The target was methionine--tRNA ligase from the Patescibacteria group.

Target sequence: MISIDEFAKIEVKVGTVKTAERVPETEKLMRLTVDFGEESGPRQIVSGIQAYVPEPESLVGRQLCFVTNLEPRTIKGLESNGMLFAVGEGESFAFVTPDRPVPPGTAAH

Starting minibinder sequence: MTEEERLARIEEVAQRLFALQEQGEDIDDFTIFRAVTHLRSAAQAKSRAQQRAAAEQAYEMIGVHPGSVDARILLATIEELFPEIAEEHHHH

The predicted pose of the binder on its target:
């Protein structure tokens, strides 16, 4: 069981996927650029979702949920500044999306 | 092993997964988080079937080869925590 103070430290925001491609020579990794409405421009996010996304282009323009306040990481030599937030596994895997379009960077509360 | 002890060992598993990522393994923070979530669910499961299913899911998500010392220690730790999946992965 966690406290509300612990939970409140997590920042989840809606991002609009701008680009998506498989990371070469990997079986799991996708490289995304994601717009959160930030002046610094879209963030690069590396995510292990290749198995769930047979056509990377299908993600472009979609709004998905991301944890946006983790320490940046370097994954297979690529900087990653955010973590996808999704549900399910295998055939039950699903992205979490707003039920209607929202501004990029809109926070979950 | 108690639930508290298993949860502490799972924190060690998480740290080893991040170390493997830093060493260049094909694993990202999204996969690490989900694998750790499944291991925590396995440690808290009320039935042996639920425990087995959650532990197997984590093991498959991790999918690292036991090529490095850290990878071998990681896999052995998971099998020690959940011996029922060790039987399926030791008999090859």
């Amino acid at each position: 069981m966690i406290s509300i103070d612990e939970f409140a430290k997590i920042e989840v925001k809606v991002g609009t996927v701008k680009t998506a491609e498989r990371v070469p020579e990997t079986e799991k990794l996708m490289r995304l650029t994601v717009d959160f409405g930030e002046e610094s421009g879209p963030r690069q996010i590396v995510s292990g979702i290749q198995a769930y996304v047979p056509e990377p282009e299908s993600l472009v323009g979609r709004q998905l949920c991301f944890v946006t306040n983790l320490e940046p990481r370097t994954i297979k030599g690529l900087e990653s500044n955010g973590m996808l937030f999704a549900v399910g596994e295998g055939e039950s895997f699903a992205f979490v999306t707003p039920d209607r379009p929202v501004p990029p960077g809109t926070a979950a509360h | 092993m108690t639930e508290e002890e298993r949860l502490a060992r799972i924190e060690e598993v998480a740290q080893r997964l991040f170390a493997l990522q830093e060493q260049g393994e094909d694993i990202d923070d999204f996969t690490i988080f989900r694998a750790v979530t499944h291991l925590r669910s396995a440690a808290q499961a009320k039935s042996r079937a639920q425990q087995r299913a959650a532990a197997e899911q984590a093991y498959e998500m991790i999918g690292v080869h036991p090529g490095s010392v850290d990878a071998r220690i990681l896999l052995a730790t998971i099998e020690e925590l959940f011996p029922e999946i060790a039987e399926e992965h030791h008999h090859h």

All structures and changes in binding described here were computed, and none was confirmed by measurement.

## Step 1: position 15

The first substitution was Q to E at position 15, in binder helix 1, where the glutamine had no persistent contact with the target. In the model, this made the binder neither more nor less sticky. The glutamate also found no partner, so its charge probably lay too far away to matter. The starting design remained the parent.

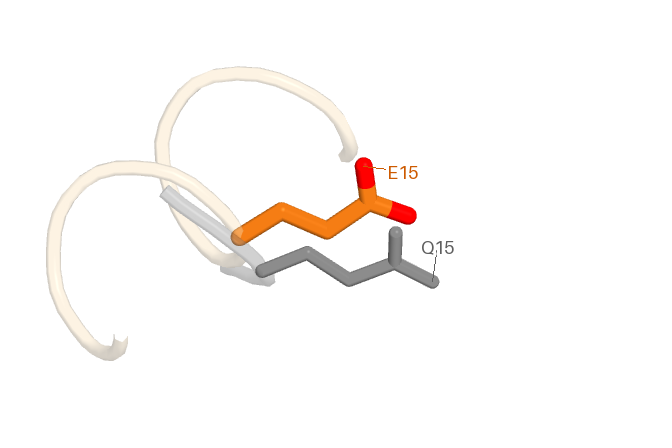
Q to E at position 15, with the old side chain gray and the new one orange; target residues, otherwise blue, are too distant to appear. The close-ups each come from a single predicted structure, whose polar contacts are dashed; the discussion ignores those that don't recur across predictions.

## Step 2: position 11

E to D at position 11 shortened another helix 1 side chain that did not engage the target. The predicted complex was about equally stable, and the parent was kept. D11 stayed out of contact, while a hydrogen bond to target K28 was lost from the backbone of binder I62 and gained by that of D26, possibly an even trade.

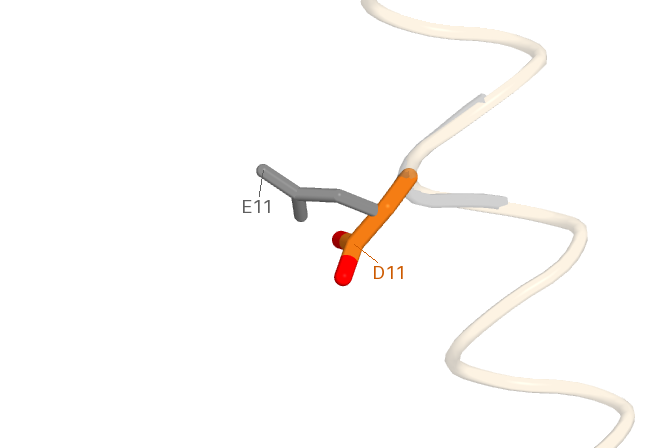
E to D at position 11, with no target residue near enough to draw.

## Step 3: position 29

In helix 2, D to A at position 29 removed the carboxylate from a residue resting against target M83. Computed affinity was lower, and the substitution was dropped. Alanine still touched M83, and binder F30 gained contact with target G48, but binder D28 lost its packing against target I75. The aspartate may have helped seat the neighboring loop.

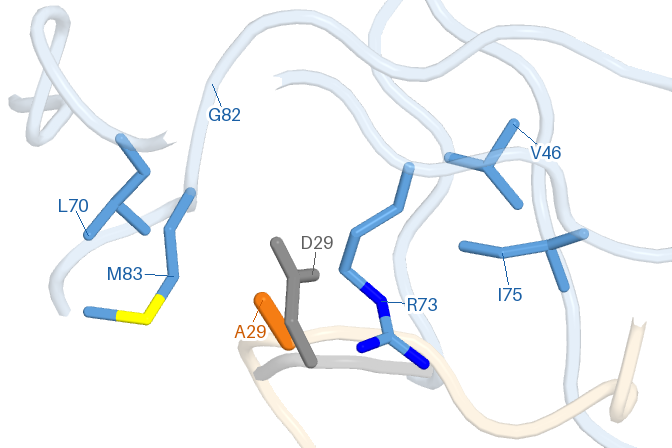
D to A at position 29, near target R73, I75 and M83.

## Step 4: position 27

I to G at position 27 removed a loop side chain that only grazed target I75. Predicted affinity declined sharply, and the parent was retained. The variant could not be placed reliably on the target. Because glycine frees the backbone, it may have loosened the loop presenting binder D26 and D28.

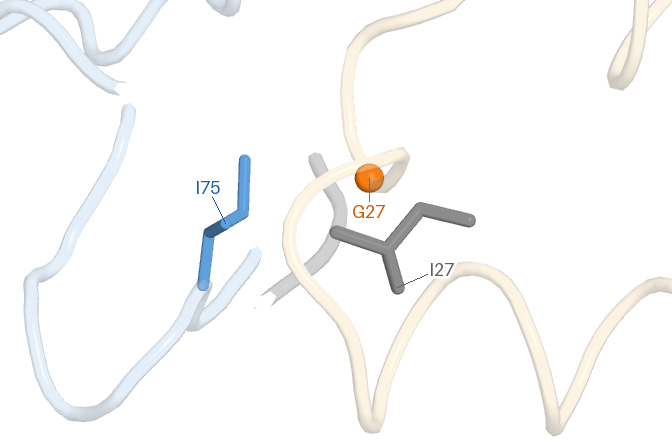
I to G at position 27, beside target I75.

## Step 5: position 62

I to F at position 62 put an aromatic ring in helix 3, where the isoleucine backbone had hydrogen-bonded to target K28. Relative to the parent, this was predicted to favor complex formation, and the variant became the new parent.

F62 itself made no lasting target contact. Elsewhere, binder F30 gained packing against target M83, and binder H65 against target E27. Binder R34 gave up target G88 and F93 for a hydrogen bond to Y52. Any benefit therefore seemed indirect, perhaps arising from a shift in how the binder sat.

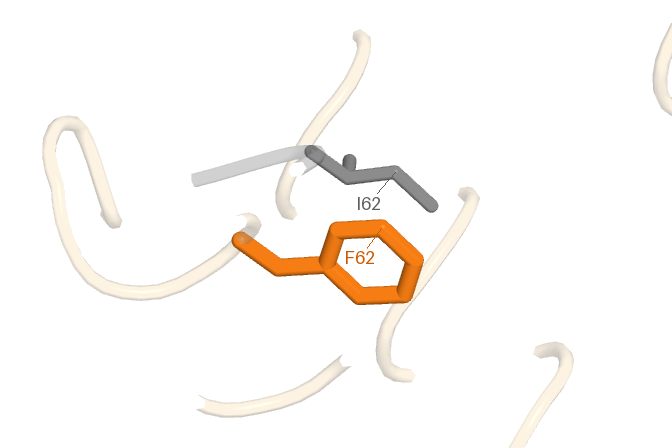
I to F at position 62, with the old binder overlaid on the new pose and no target residue in range.

## Step 6: positions 28, 34 and 65

This step combined D to N at position 28, R to Q at position 34 and H to D at position 65. Loop residue D28 had touched target L29, S47 and I75 and hydrogen-bonded to the G48 backbone. R34, in helix 2, had bonded to target Y52 and formed a salt bridge with E89, while loop residue H65 lay against target E27 and K28.

The variant was expected to fall far short of the parent in binding and was discarded. No dependable bound structure emerged. Losing the salt bridge, neutralizing D28 or placing an acid beside target E27 could each have contributed.

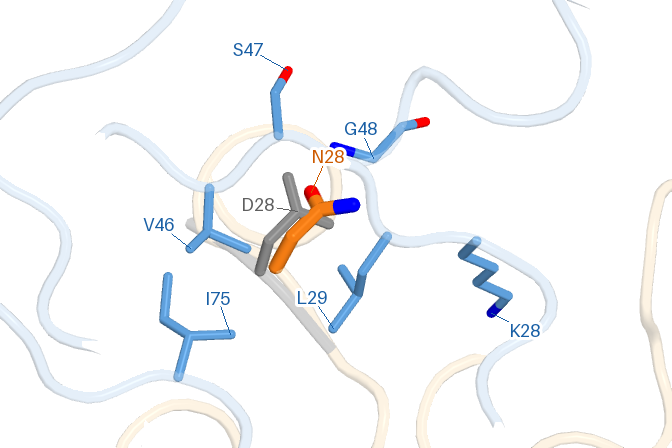
D to N at position 28, among target L29, S47, G48 and I75.

## Step 7: position 58

A to L at position 58 enlarged a helix 3 residue with no regular target contact. The modelled binder was about as sticky as before, and the substitution was not retained. Leucine did not engage the target either, suggesting that the extra bulk was simply tolerated.

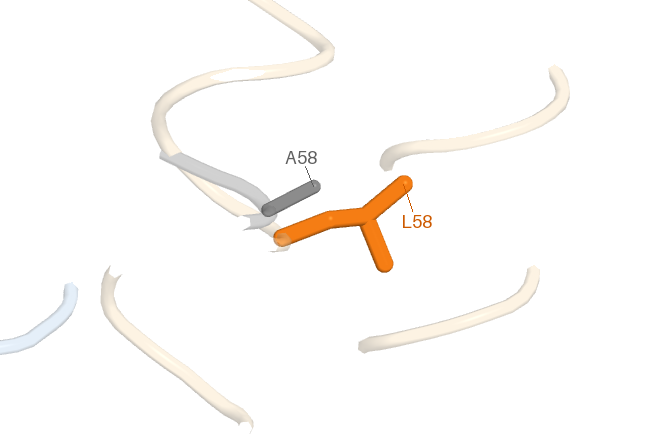
A to L at position 58, with no target residue close enough to show.

## Step 8: positions 26, 58 and 70

D to E at position 26, A to L at position 58 and D to E at position 70 were made together. Loop residue D26 had touched target T26 and K28 and hydrogen-bonded to the E27 backbone. A58 had no target partner, and D70, in helix 4, formed a salt bridge with target K28 in this parent.

Following these substitutions, the predicted complex was more stable, and all three were carried forward. E26 kept the aspartate's contacts, reached target L29 and added hydrogen bonding with K28. E70 preserved the salt bridge, and L58 remained out of contact. The longer reach of E26 toward the target backbone was a plausible explanation, although this substitution was not tested alone.

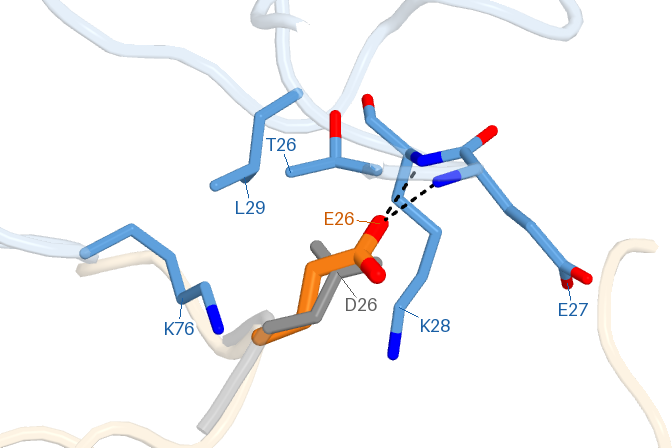
D to E at position 26, beside target T26, E27, K28 and L29.

## Step 9: position 29

D to I at position 29 placed a branched hydrophobic residue where the aspartate now touched target R73 and M83. With isoleucine present, computed affinity was lower, and the parent stood. I29 retained both contacts, but binder D28 lost target L29 and I75, and the binder E26 backbone lost its bond to target K28. As with alanine, removing the aspartate appeared to unsettle the preceding loop.

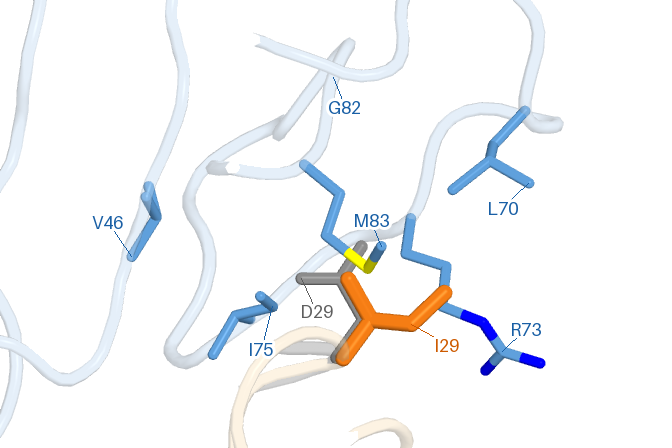
D to I at position 29, near target R73, I75 and M83.

## Step 10: positions 21, 34 and 61

The substitutions were Q to Y at position 21, R to E at position 34 and M to Y at position 61. Q21, in helix 1, had hydrogen-bonded to target R73 and touched I75. R34 had formed a salt bridge with target E89, against which M61 of binder helix 3 also packed.

Predicted affinity declined steeply, and the variant was set aside. The model gave no convincing binding arrangement. Repulsion between binder E34 and target E89 was a likely factor, but either bulky tyrosine could also have interfered.

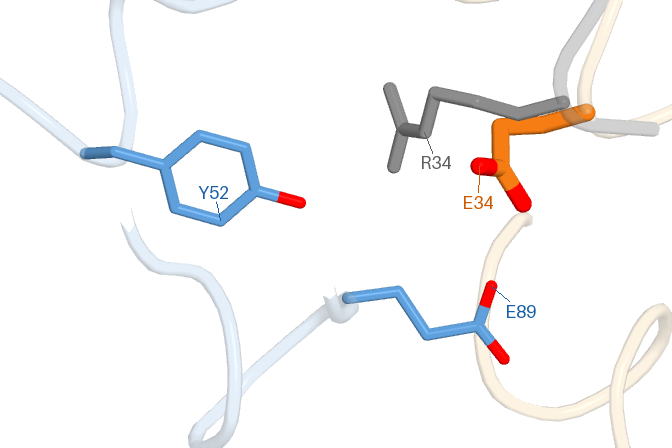
R to E at position 34, with target Y52 and E89.

## Step 11: positions 18, 26 and 70

This variant carried F to Q at position 18, E to N at position 26 and E to P at position 70. F18, in helix 1, had lain against target R73. E26 had engaged the target loop from T26 to L29, and E70 had paired with target K28.

The combination was predicted to strongly disfavor complex formation and was not kept. Its placement on the target was uncertain. It removed an aromatic contact and two acids near target K28, and proline may have distorted helix 4, but these effects could not be separated.

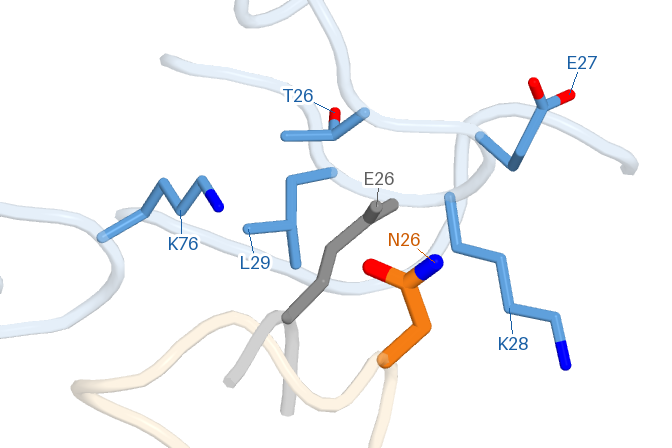
E to N at position 26, with target T26 through L29 and K76.

## Step 12: positions 26, 46 and 65

Three loop residues changed: E to D at position 26, K to T at position 46 and H to S at position 65. E26 had spanned target T26 to L29, K46 had no consistent partner, and H65 had touched target E27 and K28.

The variant was expected to bind less well than the parent, which was retained. D26 lost target L29 and the hydrogen bond to the K28 backbone, S65 merely brushed K28, and T46 stayed out of contact. Shortening either or both of the side chains facing this target loop probably accounted for the result.

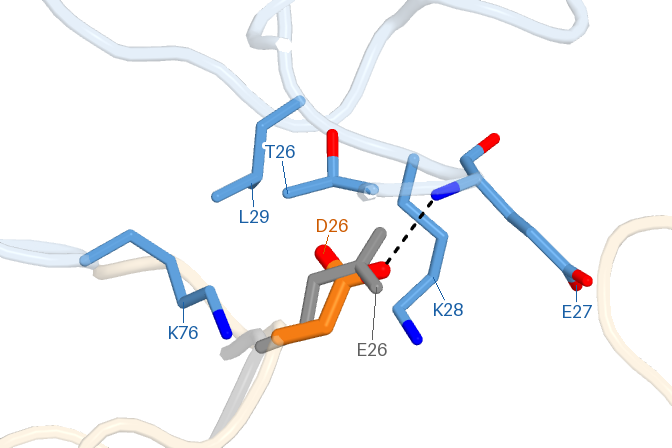
E to D at position 26, facing target T26, E27, K28 and L29.

## Step 13: position 70

E to K at position 70 reversed the charge of the helix 4 residue paired with target K28. This rendered the modelled binder far less sticky, and it was rejected.

K70 had no stable target contact, and the interface rearranged. Binder E25 and E26 gained contacts with target K76, and binder F18 exchanged its packing against target R73 for a backbone hydrogen bond. Binder Q21 lost target I75, and binder E22 lost its salt bridge to R73. Replacing attraction to K28 with repulsion may have displaced the whole binder.

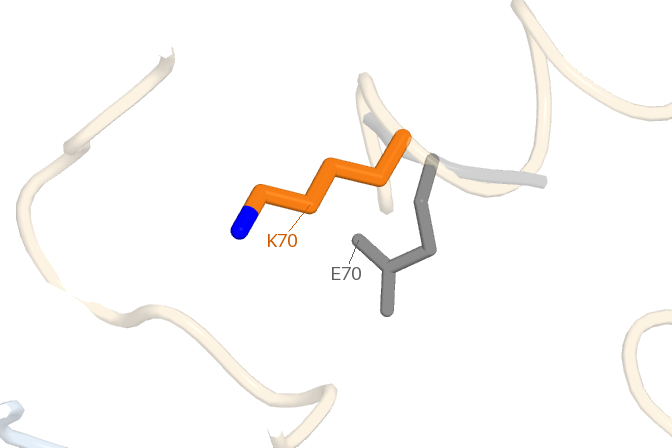
E to K at position 70, with the old binder superimposed on the new pose and no target residue near enough to draw.

## Step 14: positions 25, 28 and 57

E to H at position 25 was combined with D to E at position 28 and Q to V at position 57. In the binder loop, E25 had lightly touched target K76, and D28 had fitted among target L29, S47, G48 and I75. Q57, in helix 3, had rested against target E89.

The predicted complex was much less stable, and the parent was kept. No reliable structure was available to explain why. The site around D28 may have been too tight for glutamate, although the other substitutions could not be excluded.

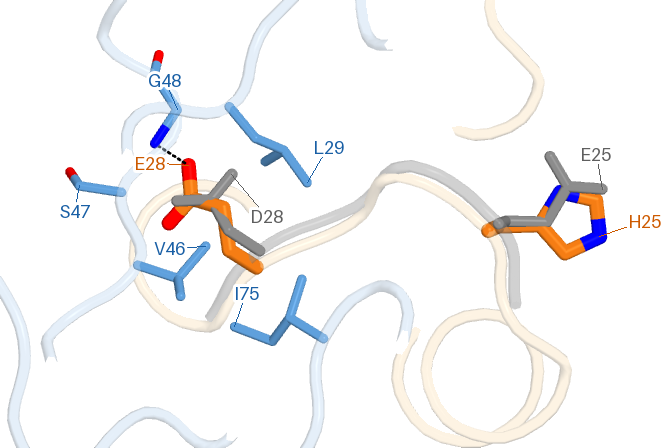
D to E at position 28 and E to H at position 25, with target L29, S47, G48 and I75.

## Step 15: position 62

F to I at position 62 restored the original helix 3 residue, replacing a phenylalanine without persistent target contact. Once isoleucine was back, computed affinity was higher, and this variant became the parent. I62 made no lasting contact either, so the contacts did not explain the gain. The opposite substitution had helped in step 5, suggesting that the preference depended on the changes introduced in step 8.

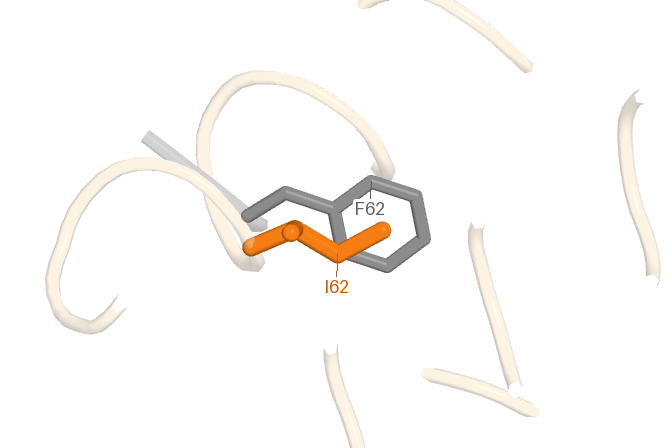
F to I at position 62, with no target residue within drawing distance.

## Step 16: position 29

D to P at position 29 introduced a rigid ring early in helix 2, where aspartate had contacted target R73 and M83. Predicted affinity declined, and the substitution was dropped. P29 touched target I75 instead, binder Q21 traded I75 for a hydrogen bond to the target T74 backbone, and binder F30 lost target M83. Like alanine and isoleucine, proline removed a negative charge near target R73, which may have helped align the surrounding contacts.

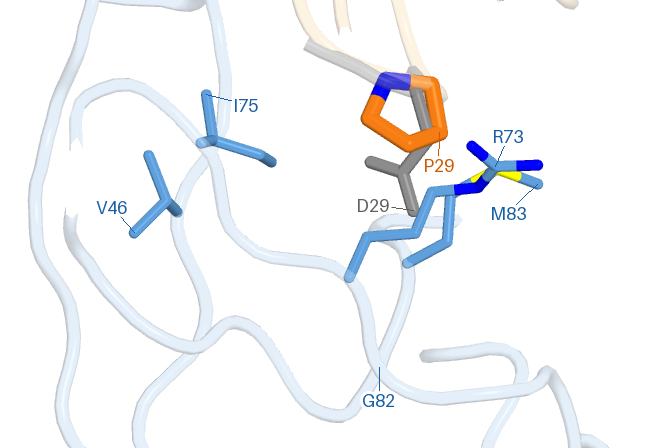
D to P at position 29, beside target R73, I75 and M83.

## Final design and target preferences

The best design came from step 15 and was predicted to bind far better than the starting sequence. It differed by D to E at position 26, A to L at position 58 and D to E at position 70.

Final sequence: MTEEERLARIEEVAQRLFALQEQGEEIDDFTIFRAVTHLRSAAQAKSRAQQRAAAEQLYEMIGVHPGSVEARILLATIEELFPEIAEEHHHH

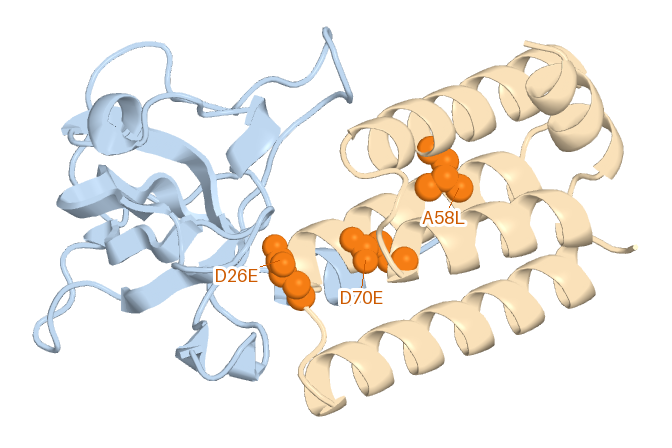
The final complex, with the target pale blue, the binder pale orange and side chains that differ from the start shown as orange spheres.

The predictions favored acidic binder residues around target K28: a glutamate at position 26, long enough to reach along the target loop, and an acid at position 70 for the salt bridge, with H65 packed nearby. They also favored keeping binder D28 against the target G48 backbone, binder D29 beside target R73 and M83, and isoleucine over glycine at position 27. Target E89 was met by a positive charge from binder R34, supported by H38, Q57, E60 and M61. Positions 26, 28, 34 and 65 were changed only in combinations, so their individual preferences remained inferences.

Binder F30 covered the hydrophobic patch of target I49, M83, L84, A86 and F93, with binder F33 also against M83, though neither phenylalanine was varied. Binder F18, Q21 and E22 offered target R73 an aromatic ring, a hydrogen bond and a salt bridge, respectively.

The predictions disfavored lysine at position 70, glycine at position 27 and nonpolar replacements at position 29, as well as every combination that altered D28 or R34.